The starting design was a 112-residue nanobody directed at the divalent-cation tolerance protein CutA from Hyphomicrobiales.

Target sequence: MELMQDESPDRLVCVQVTYADAKLARAVAKEIVEKRLAACVHQVRISSTYVWEGKVEEEAEHLLTAKTTMLRARDLETFIRANHPYDEPEFLVLPADAASEGYAKWVRESVA

Starting nanobody: EVQLVESGGGLVQAGGSLRLSCVASGIISNGNFMAWYRQPPGNERDWVATIFEDTTLYADSVKGRFTVSRDNAKNTLYLQMNSLEPEDTATYYCWDKKRKIWGQGTLVTVSS

Nothing was assayed; all structures and effects on binding were a model's predictions. Residues are numbered sequentially along each chain, not by an antibody scheme.

The nanobody sat across two stretches of the target. On one side, its framework residue Trp47 lay against target Lys23, Leu24 and Ala27, and its Leu57 met target Glu31. Binder Asp46 and Asp60 formed salt bridges with target Lys23 and Lys30, respectively, although Asp46 also lay near the target's negatively charged Asp21. On the other side, binder Phe33 (CDR1) and Phe52 (CDR2) gathered around target Asn83 at the end of a helix, while Lys97 and Lys100 (CDR3) reached the target loop from His84 to Asp87. This design was the first reference.

## Variant 1: E53Q and D54E

Binder Glu53 and Asp54, both in CDR2, made no consistent contact with the target. Neutralizing one and lengthening the other left the design about as likely to bind, by the model. The new side chains did not engage the target either, which probably explained the indifference. The reference was unchanged.

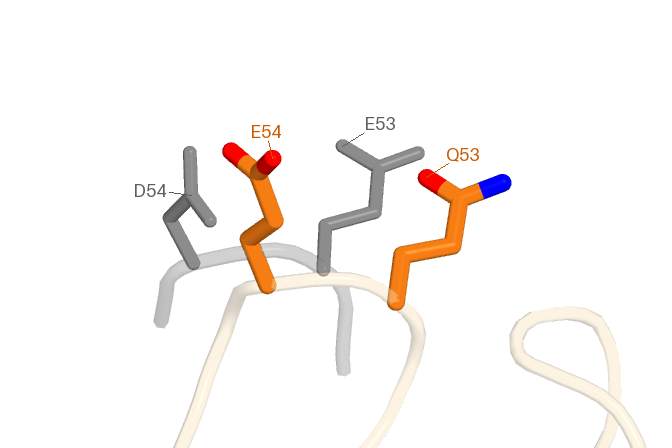
E53Q and D54E, with old side chains gray and new ones orange; target residues, otherwise blue, were too distant to draw. Here and below, any dashes link polar atoms that lie close in one sampled model; a bond that most other predictions lack is treated as absent in the text.

## Variant 2: L57M and K97N

Binder Leu57 rested against target Glu31, while Lys97 lay along target His84 and Pro85 and hydrogen-bonded to the backbone of Arg81 and His84. The model judged the double mutant less likely to bind, and it was dropped. It could not be placed reliably on the target. Asparagine may have been too short to reach that backbone, but the two effects were not separated.

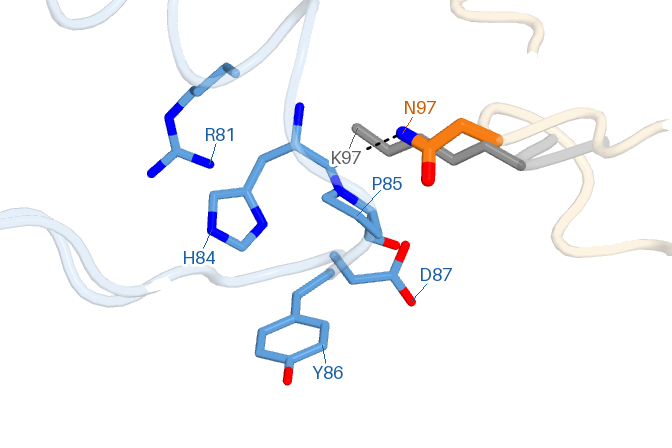
K97N beside target Arg81 and the His84 to Asp87 loop.

## Variant 3: T50M and F52Y

In CDR2, Thr50 only grazed target Leu24, and Phe52 lay against target Phe79, Ala82 and Asn83. This variant was more likely to bind, by the model, and became the reference. Met50 reached target Asn83, while Tyr52 kept only the Ala82 contact. The longer, flexible methionine plausibly filled space that threonine left open, though either mutation could have supplied the gain.

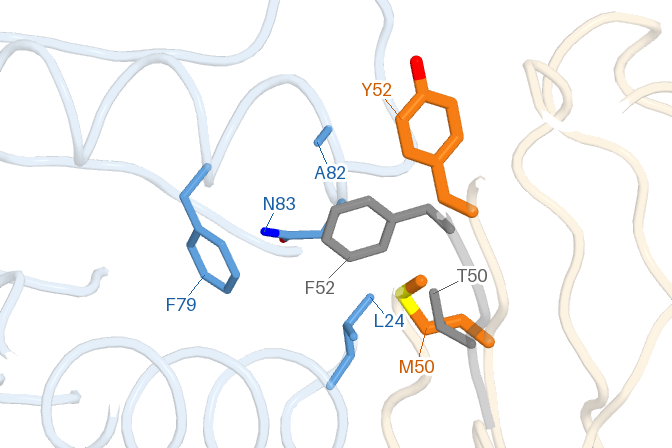
T50M and F52Y with target Leu24, Phe79, Ala82 and Asn83.

## Variant 4: Y52F and L57I

Binder Tyr52, touching target Ala82, went back to phenylalanine, and Leu57, touching target Glu31, became isoleucine. Binding was predicted to be less likely, so the reference stood. The model found no well-defined complex. Since the starting design had accommodated Phe52, suspicion fell on isoleucine's branching near the backbone, but the lost hydroxyl could also have mattered.

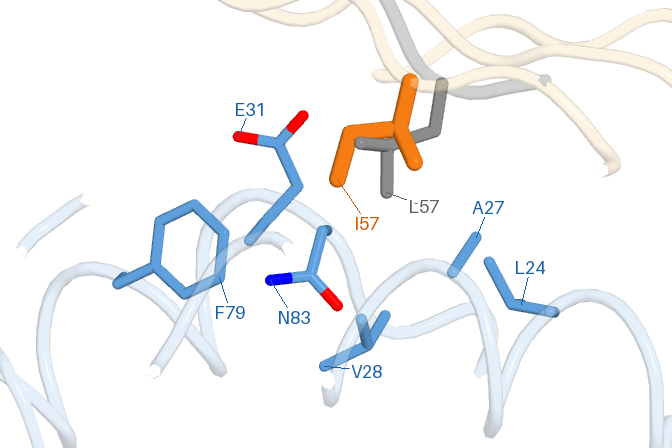
L57I among target Leu24, Ala27, Val28, Glu31, Phe79 and Asn83.

## Variant 5: W95M and K97D

In the reference, CDR3 residue Trp95 leaned on target Pro85. Binder Lys97 now ran along target His84 to Asp87, hydrogen-bonding to the backbone of His84 and Tyr86. Replacing both made the design far less likely to bind, by the model, and neither mutation was kept. No trustworthy arrangement emerged. An aspartate side chain cannot donate those hydrogen bonds and might have repelled target Asp87, while methionine lacks tryptophan's broad face.

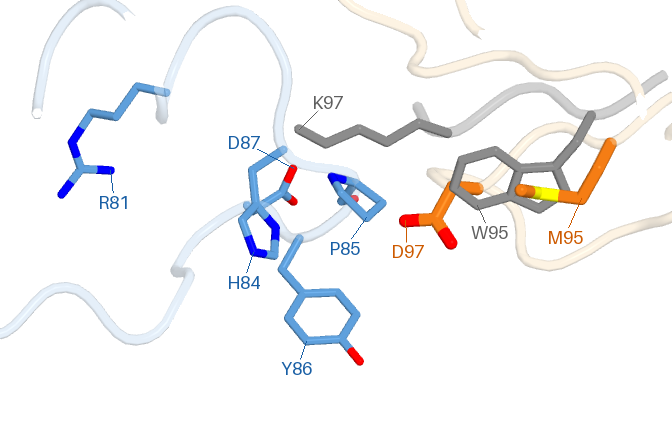
W95M and K97D near target Arg81, His84, Pro85, Tyr86 and Asp87.

## Variant 6: W95I

Here binder Trp95, the partner of target Pro85, was changed alone. The model rated binding far less likely, and tryptophan stayed. The variant's position on the target was uncertain. Proline rings sit favorably against aromatic faces, and a short, branched side chain probably could not provide that surface.

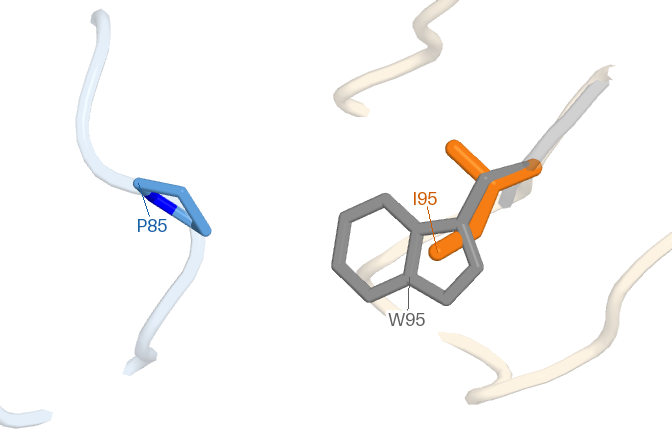
W95I with target Pro85, the variant superimposed on the reference's pose.

## Variant 7: F33Y

This mutation added a hydroxyl to binder Phe33, which by now touched target Asn83, His84 and Pro85. The result was far more likely to bind, by the model, and took over as the reference. Tyr33 preserved those contacts and added a hydrogen bond to the backbone of target Asn83, although binder Lys97 no longer nestled against target His84. Carbonyls at the end of a helix often lack partners, and the hydroxyl probably satisfied one without sacrificing the ring's fit.

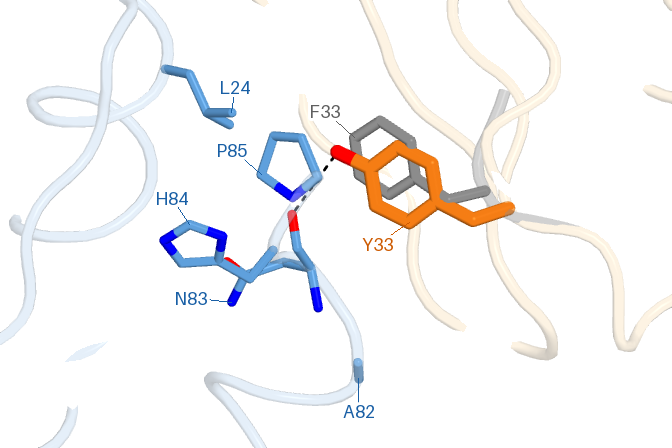
F33Y with target Leu24, Ala82, Asn83, His84 and Pro85.

## Variant 8: W95R

Binder Trp95, still against target Pro85, was exchanged for arginine. By the model, this made binding less likely, and the mutation was set aside. Arg95 found no lasting partner, and binder Tyr33 lost its hydrogen bond to target Asn83. Farther away, target Asp21 traded its backbone hydrogen bond with binder Trp47 for a bond to binder Tyr37 and was no longer close to binder Asp46. Binder Leu57 also picked up target Val28. Such scattered changes suggested that tryptophan helped seat the whole nanobody.

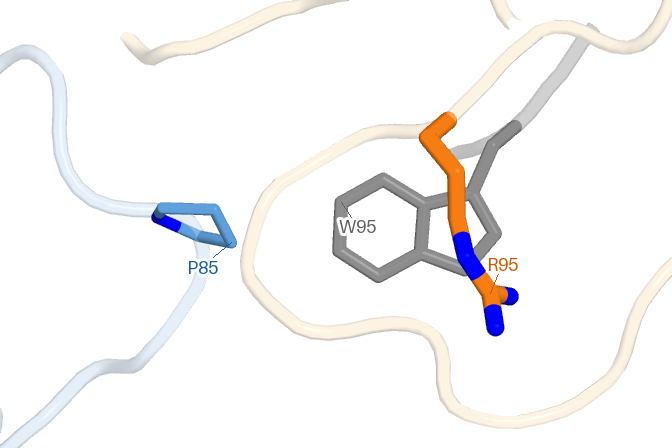
W95R beside target Pro85.

## Variant 9: Y52W and K100R

Binder Tyr52 touched target Ala82, and binder Lys100 formed a salt bridge with target Asp87. With both enlarged, the design was predicted to be far less likely to bind and was discarded. The model could not settle on a placement. The indole may have crowded the target helix, or arginine may have altered the salt bridge's geometry.

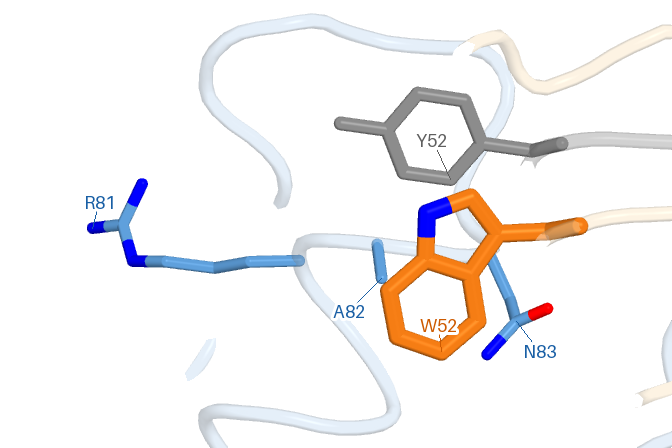
Y52W near target Arg81, Ala82 and Asn83.

## Variant 10: Y33L and A59L

Binder Tyr33 covered target Asn83 to Pro85 and bonded to the Asn83 backbone, while Ala59 in CDR2 touched target Lys23. The pair came out far less likely to bind in the model, leaving the reference in place. Leu59 still met target Lys23, but Leu33 reached only Asn83, without the hydrogen bond. Binder Trp47 and Lys97 also lost their packing against target Asp21 and Tyr86, respectively. The contacts pointed to the missing tyrosine, though that mutation was not tested alone.

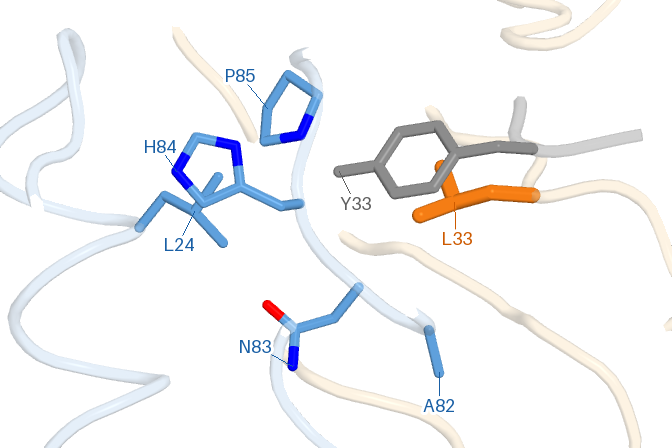
Y33L with target Leu24 and Ala82 to Pro85.

## Variant 11: Y33W and Y52R

Two binder tyrosines changed together: Tyr33, over target Asn83 to Pro85, and Tyr52, beside target Ala82. The model made this variant far less likely to bind, so both tyrosines remained. There was no dependable structure to inspect. Tryptophan cannot put a donor where tyrosine does, and Arg52 might have been unwelcome near target Arg81, but both explanations were conjecture.

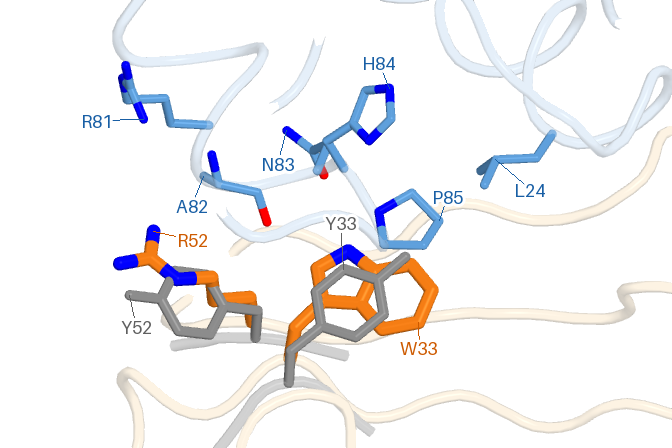
Y33W and Y52R with target Leu24 and Arg81 to Pro85.

## Variant 12: K97R

Binder Lys97 lay along target Pro85, Tyr86 and Asp87 and hydrogen-bonded to the backbone of His84 and Tyr86. Arginine left the design less likely to bind, by the model, and was not adopted. It gained a salt bridge with target Asp87 and kept the His84 bond, but lost the bond to Tyr86. Lysine's compact amino group seemed to fit this loop in a way that positive charge alone could not reproduce.

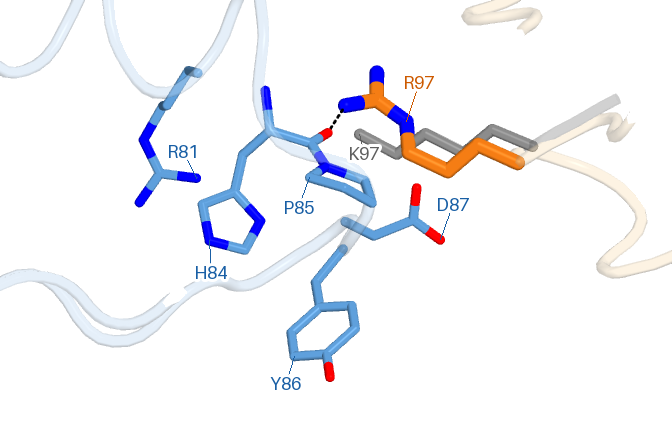
K97R with target Arg81, His84, Pro85, Tyr86 and Asp87.

## Variant 13: M50W and Y52V

Binder Met50, against target Asn83, grew larger, while Tyr52, against target Ala82, shrank. Predicted binding became far less likely, and the reference held. No convincing complex was obtained. A rigid indole may not have fitted where methionine could bend, and valine may have fallen short of the helix.

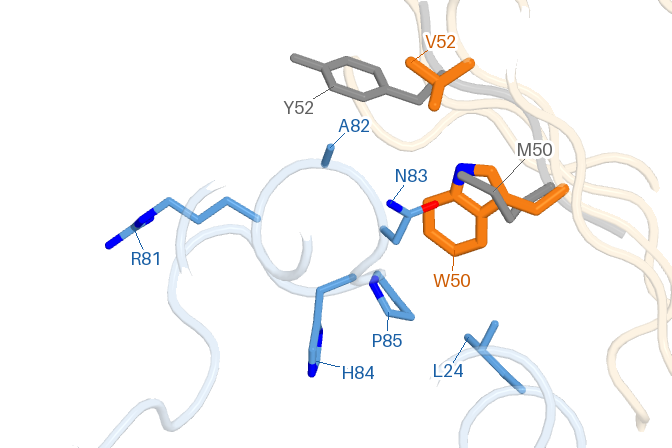
M50W and Y52V near target Leu24 and Arg81 to Pro85.

## Variant 14: E53Q and A59Q

Binder Glu53 had no regular partner on the target, whereas Ala59 touched target Lys23. Together the mutations made the design more likely to bind, by the model, and both entered the reference. Gln53 remained unengaged, but Gln59 lay against target Lys23 and hydrogen-bonded to it. Target Asp21 lost both its unfavorable proximity to binder Asp46 and its backbone hydrogen bond with binder Trp47. Gln59 seemed the likelier contributor, as E53Q had been part of the neutral first variant, but it was not isolated.

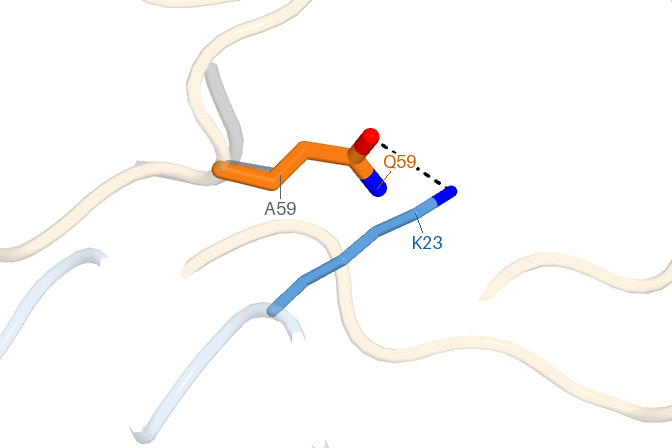
A59Q beside target Lys23.

## Variant 15: Y52L and T55V

Binder Tyr52 rested on target Ala82, and nearby Thr55 just brushed target Phe79 and Ala82. The model found this variant less likely to bind, and it was not carried forward. Leu52 still met target Ala82 and Val55 skimmed it, so the local contacts explained little. Elsewhere, binder Gln59 lost its hydrogen bond to target Lys23, and binder Asp46 again approached target Asp21. These changes may have outweighed the restored Trp47 backbone bond and a new salt bridge between binder Lys63 and target Glu31.

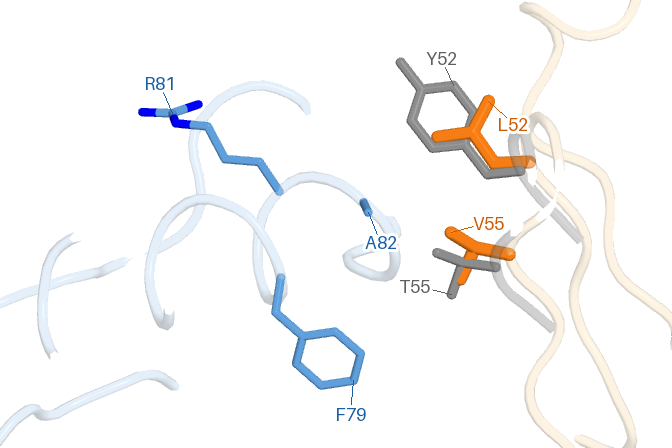
Y52L and T55V with target Phe79, Arg81 and Ala82.

## Variant 16: Q59R

Binder Gln59, hydrogen-bonded to target Lys23, became arginine. This single mutation was far less likely to give binding, by the model, and glutamine was retained. Arg59 still touched the lysine, but replaced a hydrogen-bond acceptor with a positive charge, making repulsion the probable cause. Target Asp21 also regained its backbone bond with binder Trp47 and its closeness to binder Asp46.

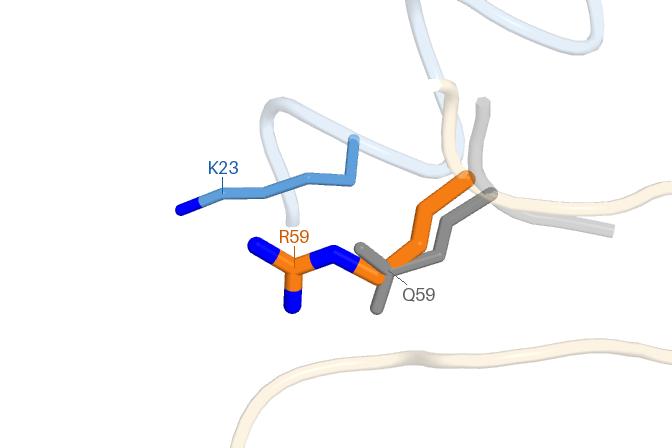
Q59R beside target Lys23.

## What the target wanted

The best design was variant 14, carrying F33Y, T50M, F52Y, E53Q and A59Q. By the model, it was far more likely to bind than the start, and its interface was predicted with confidence.

Final nanobody: EVQLVESGGGLVQAGGSLRLSCVASGIISNGNYMAWYRQPPGNERDWVAMIYQDTTLYQDSVKGRFTVSRDNAKNTLYLQMNSLEPEDTATYYCWDKKRKIWGQGTLVTVSS

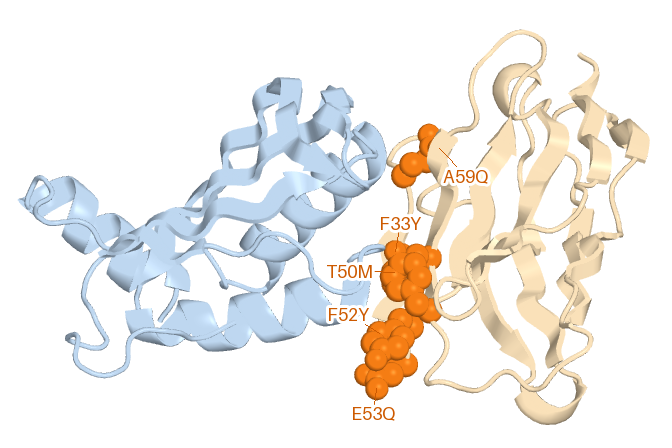
The final complex, with the target pale blue, the binder pale orange and side chains that differ from the start as orange spheres.

Around target Asn83 to Asp87, the predictions favored aromatic surfaces and well-placed hydrogen-bond donors: binder Tyr33 for the Asn83 backbone, Trp95 against Pro85, and Lys97 for the loop backbone. Less certainly, since they were never changed alone, they favored binder Met50 and Tyr52 against the adjoining helix, Leu57 between target Glu31 and Asn83, and Lys100 opposite target Asp87. At target Lys23 and Lys30, the preferred design offered acidic or neutral polar partners, Asp46, Gln59 and Asp60, with Trp47 alongside.

The predictions argued against a positive charge at binder position 59, removing the ring at 95, or exchanging lysine for arginine at 97. Variants with tryptophan at 33, 50 or 52 also fared poorly, though each carried a second mutation.